User: The target is a KTSC domain-containing protein from Microvirga.

Target sequence: MSGYDRSSSQEAANIQTFGSDVKDATVLSEGNVFVVQVETAQGDFFSLPHTSYAAASATAERLLCA

Starting nanobody, numbered sequentially along its chain: QVQLQESGGGLVQAGGSLRLSCAASGSTISTYTMGWYRQAPGKQRELVAVIYPGMIDYADSVKGRFTISRDNAKNTVYLQMDSLRPEDTAVYYCNAIAFGRSNEDYWGQGTQVTVSS

A model of the two together, with the target as the first chain:
């Protein structure tokens, strides 16, 4: 249940940030910027630029931890 | 539509400090992804710092020396630049991305920062 509790906590954070939970999060490289492209359960898209692949990958992993 | 106006650039000696401001008009930016980019002559534009709800990130080259912040009451984002080095010389651009769209972003005109040795 601990992983489920963590998933529920991240779902609440996603709803607060994006208006709904995260369906998908993909890291794209655009030149020297690493963008997490987020698709929400409601079908909205968000772009979150990061300065490194490691930072972007960590963000994507966190948003999908449900 | 959002308009972004950068200010605070100039000439400073190495080891000095500058504070860049990015004043936004046309919409409230409190929930936007706000970033500072820089471009030196002959180099690619690079992301220096980014802030969005629950997240701040810095390029390794500026970590510990630069601080991004947001003042929602003034609808303004800042870049405090301390311990400046000649390699920080560049045009600095403010960028705003509204939540909900990946290709609808806004750019300021840029402000020149020149760090002399």
């Amino acid at each position: 249940m601990s992983g489920y509790d963590r998933s529920s906590s991240q779902e609440a954070a996603n709803i607060q940030t994006f208006g709904s939970d995260v369906k998908d999060a993909t890291v794209l490289s655009e030149g020297n910027v690493f963008v997490v492209q987020v698709e929400t359960a409601q079908g909205d898209f968000f772009s979150l630029p990061h300065t490194s692949y490691a930072a972007a990958s960590a963000t994507a992993e966190r948003l999908l931890c449900a | 539509q959002v308009q972004l106006q950068e200010s605070g650039g100039g000439l400073v000696q190495a080891g000095g400090s500058l504070r860049l401001s990015c004043a936004a008009s046309g919409s409230t930016i409190s929930t936007y992804t706000m970033g500072w980019y820089r471009q030196a002559p002959g180099k690619q534009r690079e992301l220096v710092a980014v802030i969005y709800p629950g997240m701040i990130d810095y390029a390794d080259s500026v970590k510990g020396r630069f601080t991004i912040s947001r003042d929602n009451a003034k609808n303004t984002v800042y870049l405090q630049m301390d311990s400046l080095r000649p390699e920080d010389t560049a045009v600095y651009y403010c960028n705003a991305i509204a939540f909900g769209r990946s290709n609808e972003d806004y750019w300021g005109q840029g402000t020149q920062v020149t760090v002399s040795s």

Expert: All structures and binding outcomes discussed here are computed, and none is measured.

User: The first candidate changes the binder with V50→Y, I97→V and S102→I. How does it fare?

Expert: The modelled interface deteriorates sharply, so the starting design remains the current lead. Binder V50 and I97 originally rest against target P49, while S102 has no stable contact. The candidate cannot be placed reliably on the target. Tyrosine may be too large beside that proline, but the three changes cannot be separated.

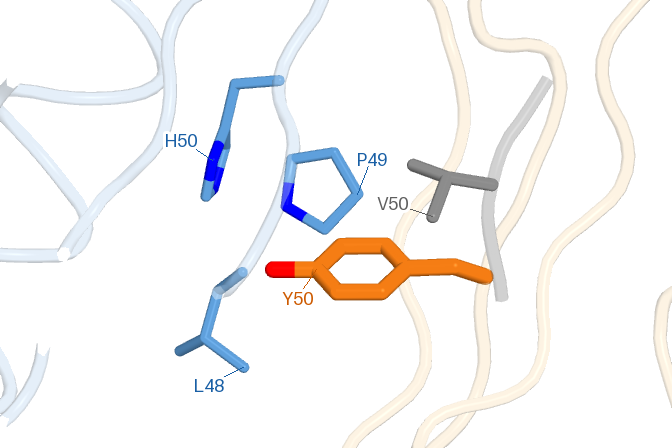
Binder V50→Y is shown near target L48, P49 and H50, with the old side chain gray, the new one orange and the target blue. In every panel, a dashed line is a polar contact in that particular model; the text counts only contacts that most of the models share.

User: What about D57→P, Y58→V and F99→Y?

Expert: This set is predicted to be very harmful. In the current lead, binder D57 hydrogen-bonds to both the backbone and side chain of target T51, the backbone of binder Y58 bonds to the same threonine, and binder F99 lies against target F46. No dependable binding position emerges afterward. Proline cannot reproduce the aspartate's bonds, which plausibly contributes.

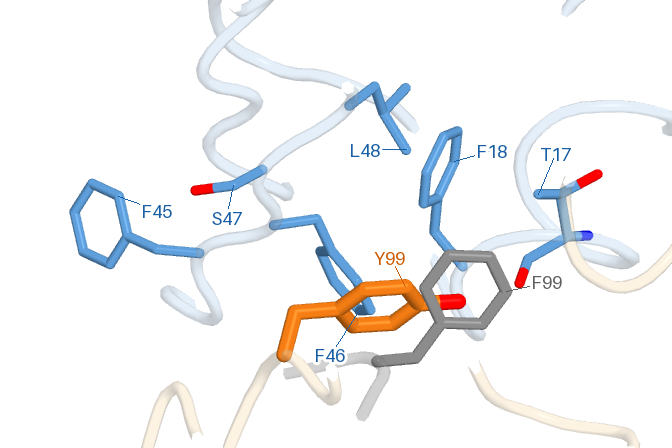
Binder F99→Y is overlaid on the earlier pose near target F45, F46 and S47.

User: And S102→T alone?

Expert: It is predicted to be neutral, and the current lead stays. Neither serine nor threonine at this CDR3 position holds a lasting contact with the target. A backbone hydrogen bond from binder R45 to target N32 disappears, apparently at little cost.

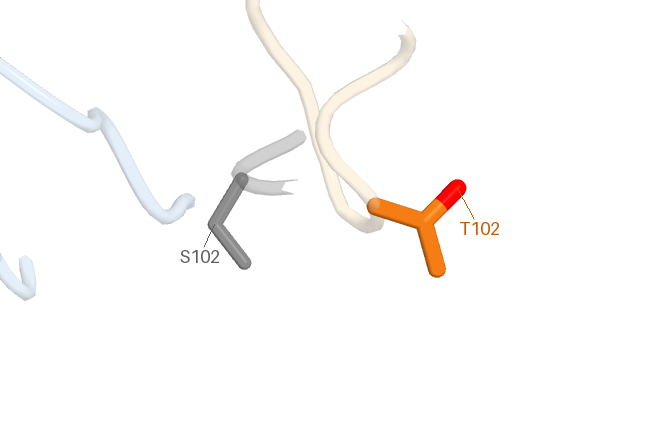
Binder S102→T is shown with the old binder overlaid on the new pose and no target residue close enough to draw.

User: What happens with V50→T, Y52→L and R101→H?

Expert: The modelled interface deteriorates. Binder T50 only grazes target P49, where valine sat snugly, while binder L52 keeps the contact with target L48. Binder H101 loses arginine's faint touch on target F45. Elsewhere, binder F99 gains target F18 and the bond to target N32 goes. A polar threonine may suit the proline ring poorly, though that change is not isolated.

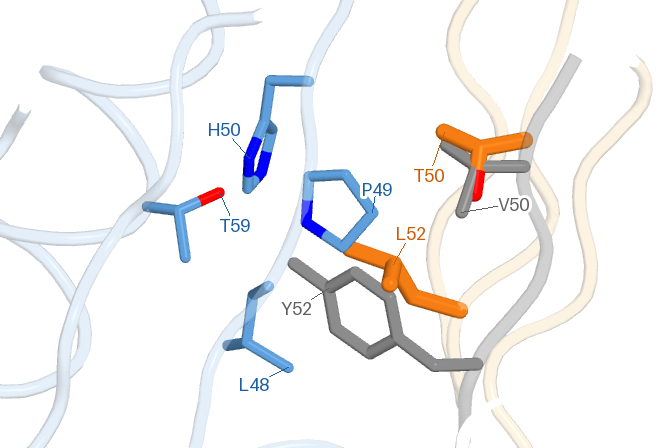
Binder Y52→L and V50→T appear beside target L48, P49 and H50.

User: How about D57→G with Y58→R?

Expert: The pair is predicted to be strongly deleterious. Both original CDR2 residues hydrogen-bond to target T51, and the candidate finds no convincing placement. Glycine removes the bonding side chain and adds flexibility, which could also unsettle the neighboring backbone.

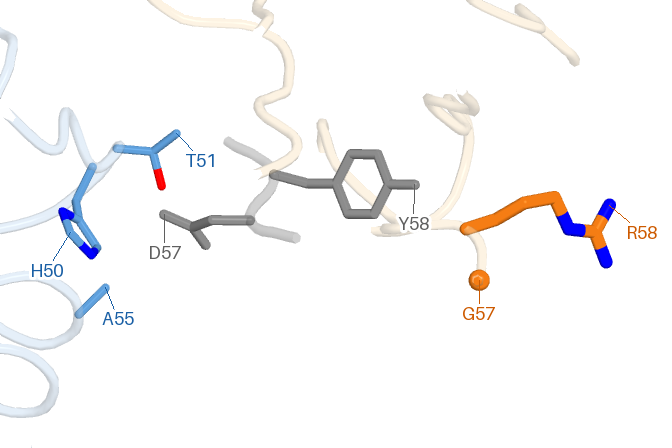
Binder D57→G and Y58→R are overlaid on the earlier pose near target H50, T51 and A55.

User: What does Y58→W do by itself?

Expert: It is predicted to be harmful. Binder W58 makes no consistent contact, losing tyrosine's backbone hydrogen bond to target T51, and the bond to target N32 also vanishes. Since tryptophan has the same backbone atoms, its larger ring presumably alters how this stretch sits.

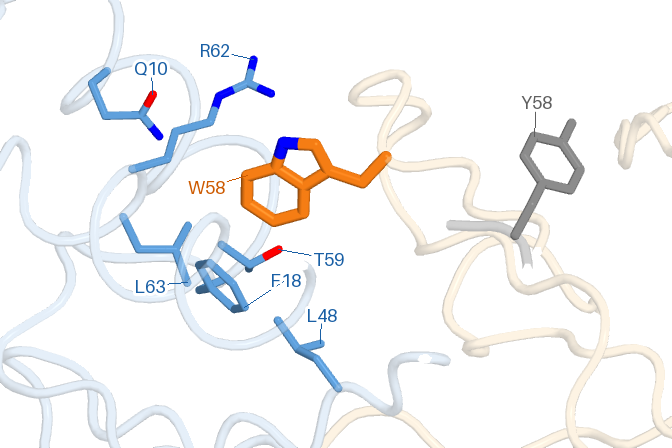
Binder Y58→W is shown near target F18, L48, T59 and R62, with the old binder overlaid on the new pose.

User: Next is T33→S with D57→G.

Expert: The modelled interface deteriorates, and the binder shifts. In CDR1, T33's packing against target P49 dwindles to light touches on target S47 and P49. Binder G57 merely brushes target T51, without either hydrogen bond, and binder A59 loses that threonine too. Target N32 now bonds to binder L47 instead of R45, and binder F99 reaches target L48, but these contacts seem not to compensate.

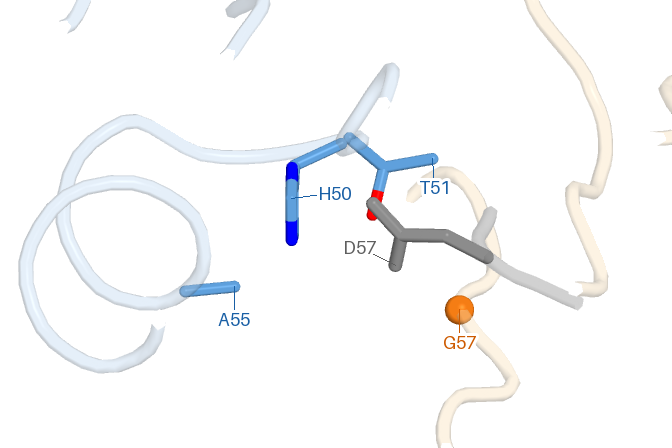
Binder D57→G appears with target H50, T51 and A55.

User: And if the only change is D57→L?

Expert: That is predicted to be deleterious. Leucine leans on target H50 but cannot make aspartate's bonds to target T51. Binder A59 and R45 also lose their contacts. There are gains, with binder T33 bonding to the target S47 backbone and binder N103 engaging target Q37 and F45. The net loss suggests that polar pairing with target T51 is hard to replace.

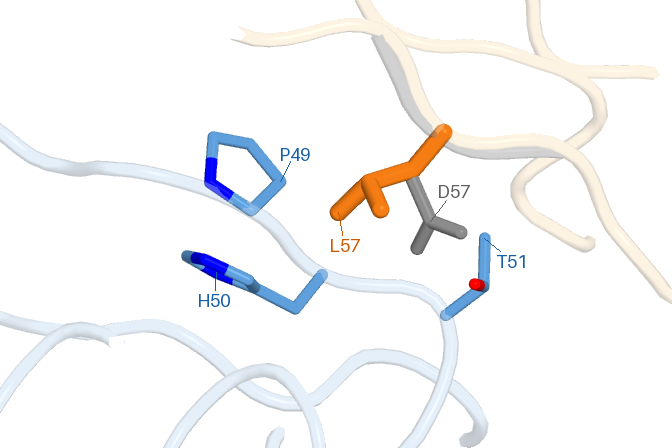
Binder D57→L is shown near target P49, H50 and T51, with the old binder overlaid on the new pose.

User: What about V50→L and D57→Y together?

Expert: The modelled interface deteriorates severely, leaving no trustworthy arrangement to inspect. The changes enlarge both the valine that meets target P49 and the aspartate that bonds to target T51. Crowding and lost hydrogen bonds are both plausible causes.

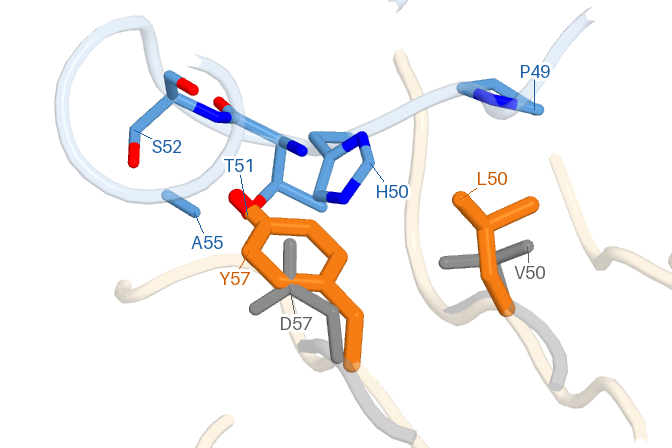
Binder D57→Y and V50→L are overlaid on the earlier pose near target P49, H50 and T51.

User: How does F99→Y fare on its own?

Expert: It is predicted to be harmless, though it is not carried forward. Either ring lies against target F46, so the added hydroxyl seems tolerated. This points to D57→P, Y58→V or both as the likelier trouble in the second candidate.

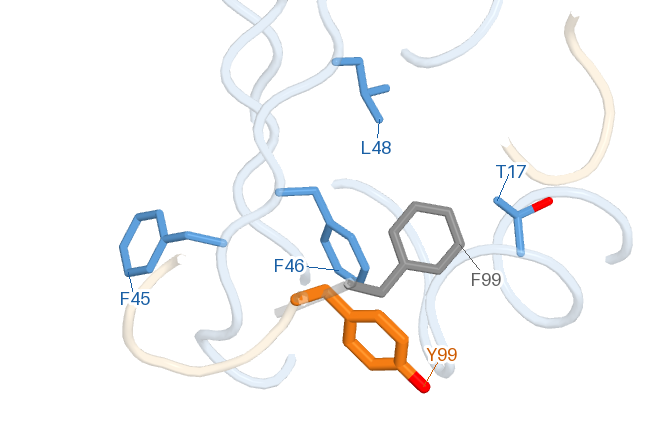
Binder F99→Y appears among target T17, F45, F46 and L48.

User: And G100→N, next door?

Expert: The modelled interface is essentially unchanged, so the starting design is still the current lead. Like glycine, asparagine only skims target F45 and F46, and its amide finds no partner.

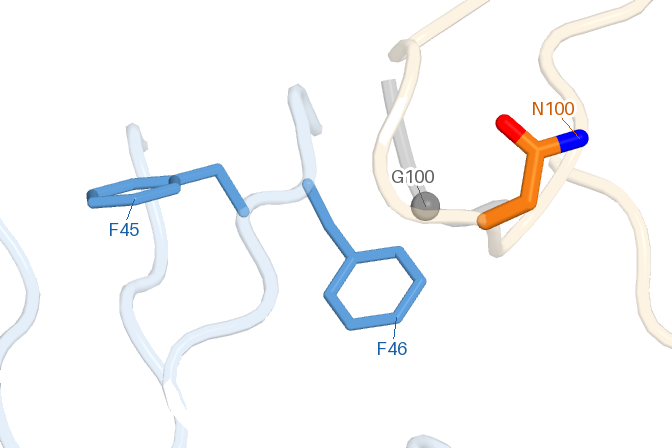
Binder G100→N is shown beside target F45 and F46.

User: What comes of F99→N with N103→L?

Expert: The modelled interface improves, and this candidate becomes the current lead. Binder N99 keeps the contact with target F46 and adds a hydrogen bond to the target S47 backbone. Binder position 103, previously unengaged, now nestles against target F45, F46 and S47. Binder T33 also bonds to the target S47 backbone, while binder D57 loses packing on target T51 but keeps its bonds. CDR3 seems better matched, with an amide facing backbone and a hydrophobic side chain facing aromatic residues, although neither change can take sole credit.

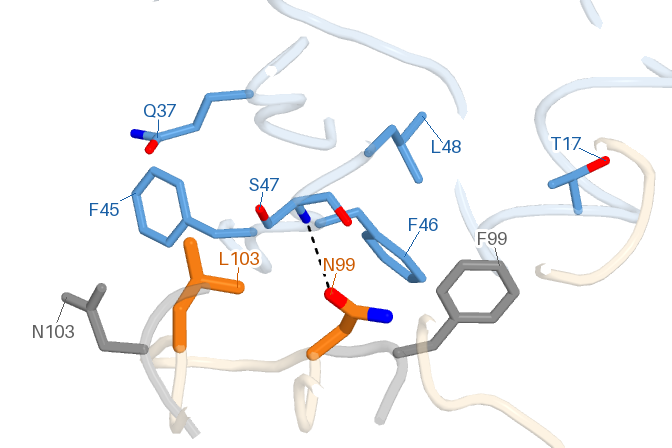
Binder N103→L and F99→N appear with target Q37, F45, F46 and S47.

User: From there, what do Y58→H, R101→M and L103→N do?

Expert: They are predicted to be harmful and are not kept. Binder H58 loses the backbone bond to target T51. Binder R101 forms a salt bridge with target D44 in the current lead, which uncharged methionine cannot preserve. Binder N103 still meets target F45 and bonds to target S47, but leaves F46. Any of these losses could matter, despite a new contact between binder M55 and target T59.

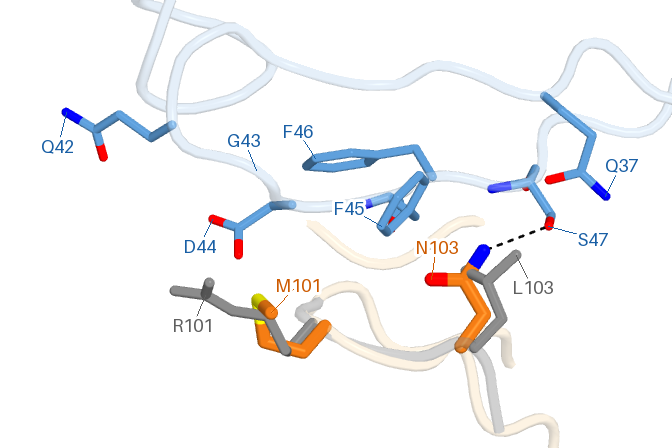
Binder L103→N and R101→M are shown near target D44, F45, F46 and S47.

User: What about M55→L?

Expert: This change is predicted to be beneficial and joins the current lead. Methionine at this CDR2 position rests on target H50, whereas leucine covers both target L48 and H50. Nearby, binder Y52 gains a hydrogen bond to the target T17 backbone and packing against target F46. The shorter, branched side chain probably helps the loop settle onto this hydrophobic surface.

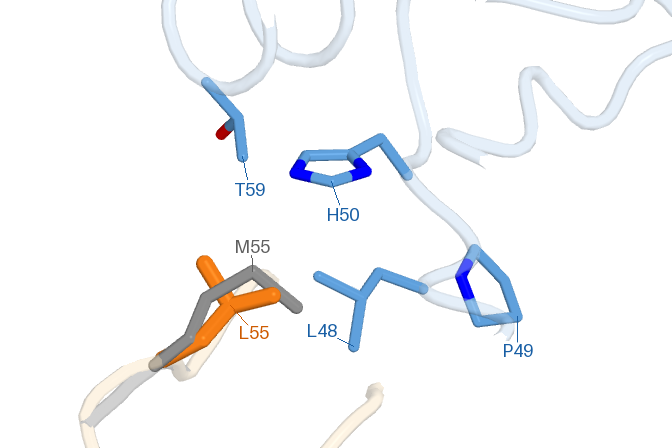
Binder M55→L appears beside target L48, P49, H50 and T59.

User: And G54→I in the same loop?

Expert: It is predicted to be neutral, so the current lead keeps glycine. Isoleucine reaches target T17 and F18, where glycine had no regular contact, and binder D57 regains its packing against target T51. The added contacts do not explain the lack of benefit.

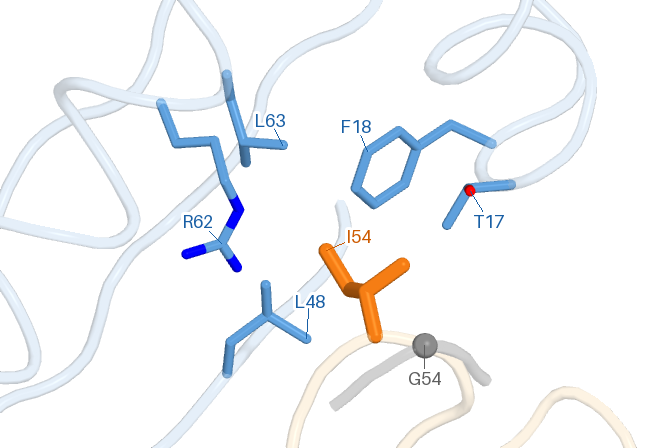
Binder G54→I is shown near target T17, F18, R62 and L63.

User: How does L103→H turn out?

Expert: The modelled interface deteriorates greatly. Histidine touches and hydrogen-bonds to target S47 but gives up leucine's packing against target F45 and F46. As this is a lone change, it suggests that covering those phenylalanines matters much more here than an extra polar bond.

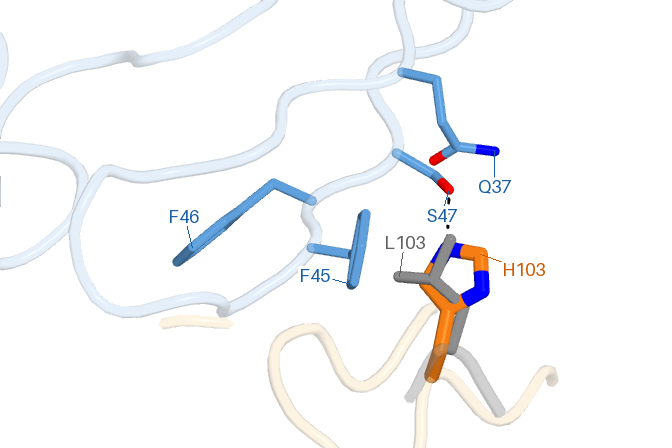
Binder L103→H appears with target Q37, F45, F46 and S47.

User: What about Y52→F, G54→I and D105→S?

Expert: Together they are predicted to be helpful, and all three enter the current lead. Binder F52 gives up tyrosine's bond to the target T17 backbone but stays against target T17, F18, F46 and L48. Binder I54 adds contact with target T17 and F18, while binder position 105 remains unengaged. Binder T33 and D57 gain packing on target L48 and T51 respectively, and the bond to target N32 is lost. Since G54→I alone is neutral, F52 and I54 may work as a joint hydrophobic patch, but a contribution from D105→S cannot be excluded.

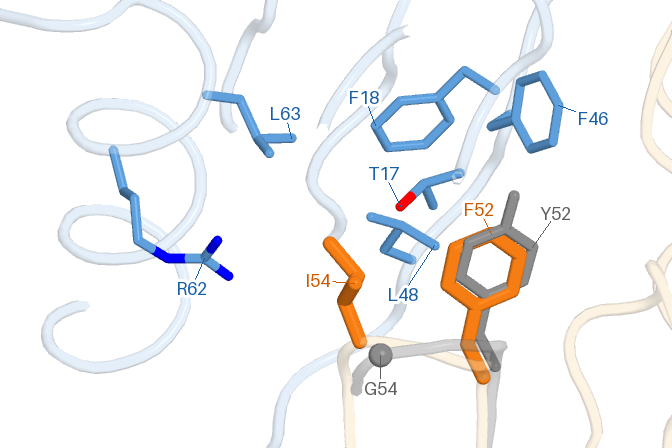
Binder Y52→F and G54→I are shown among target T17, F18, F46 and L48.

User: Which design is best overall?

Expert: The one carrying Y52→F, G54→I, M55→L, F99→N, N103→L and D105→S. Its modelled interface improves greatly on the start and is predicted with confidence.

Final sequence: QVQLQESGGGLVQAGGSLRLSCAASGSTISTYTMGWYRQAPGKQRELVAVIFPILIDYADSVKGRFTISRDNAKNTVYLQMDSLRPEDTAVYYCNAIANGRSLESYWGQGTQVTVSS

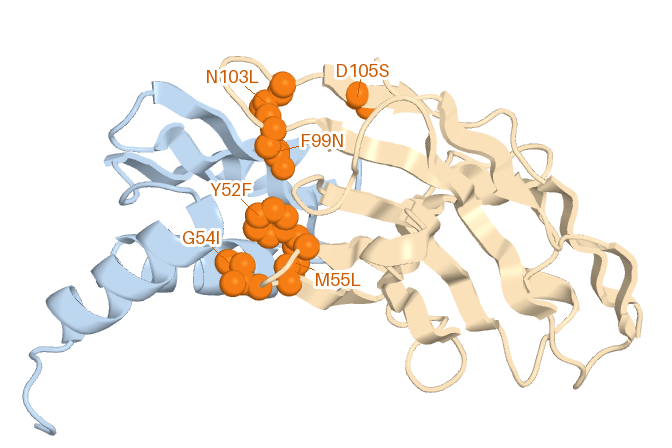
The whole final complex shows the target in pale blue and the binder in pale orange, with side chains that differ from the start as orange spheres.

User: What does this target want from a binder?

Expert: The predictions favor hydrophobic cover along the target strand from F45 to H50, with polar anchors in specific places. On the binder, that means leucine at 103 against target F45 and F46, an aromatic ring at 52 and leucine at 55 around target L48, and I54, in company with F52, against target T17 and F18. Binder L47, V50 and I97 surround target P49 with aliphatic side chains.

Among polar contacts, they favor binder D57 and the Y58 backbone bonding to target T51, binder T33 and N99 bonding to the target S47 backbone, and binder R101 pairing with target D44. Binder G100 adds a backbone-to-backbone bond with target F45, while the bond to target N32 appears dispensable.

They disfavor replacing binder D57 or Y58, or putting a polar residue in place of L103. Larger or more polar residues at binder position 50 also look risky, though these appear only alongside other changes.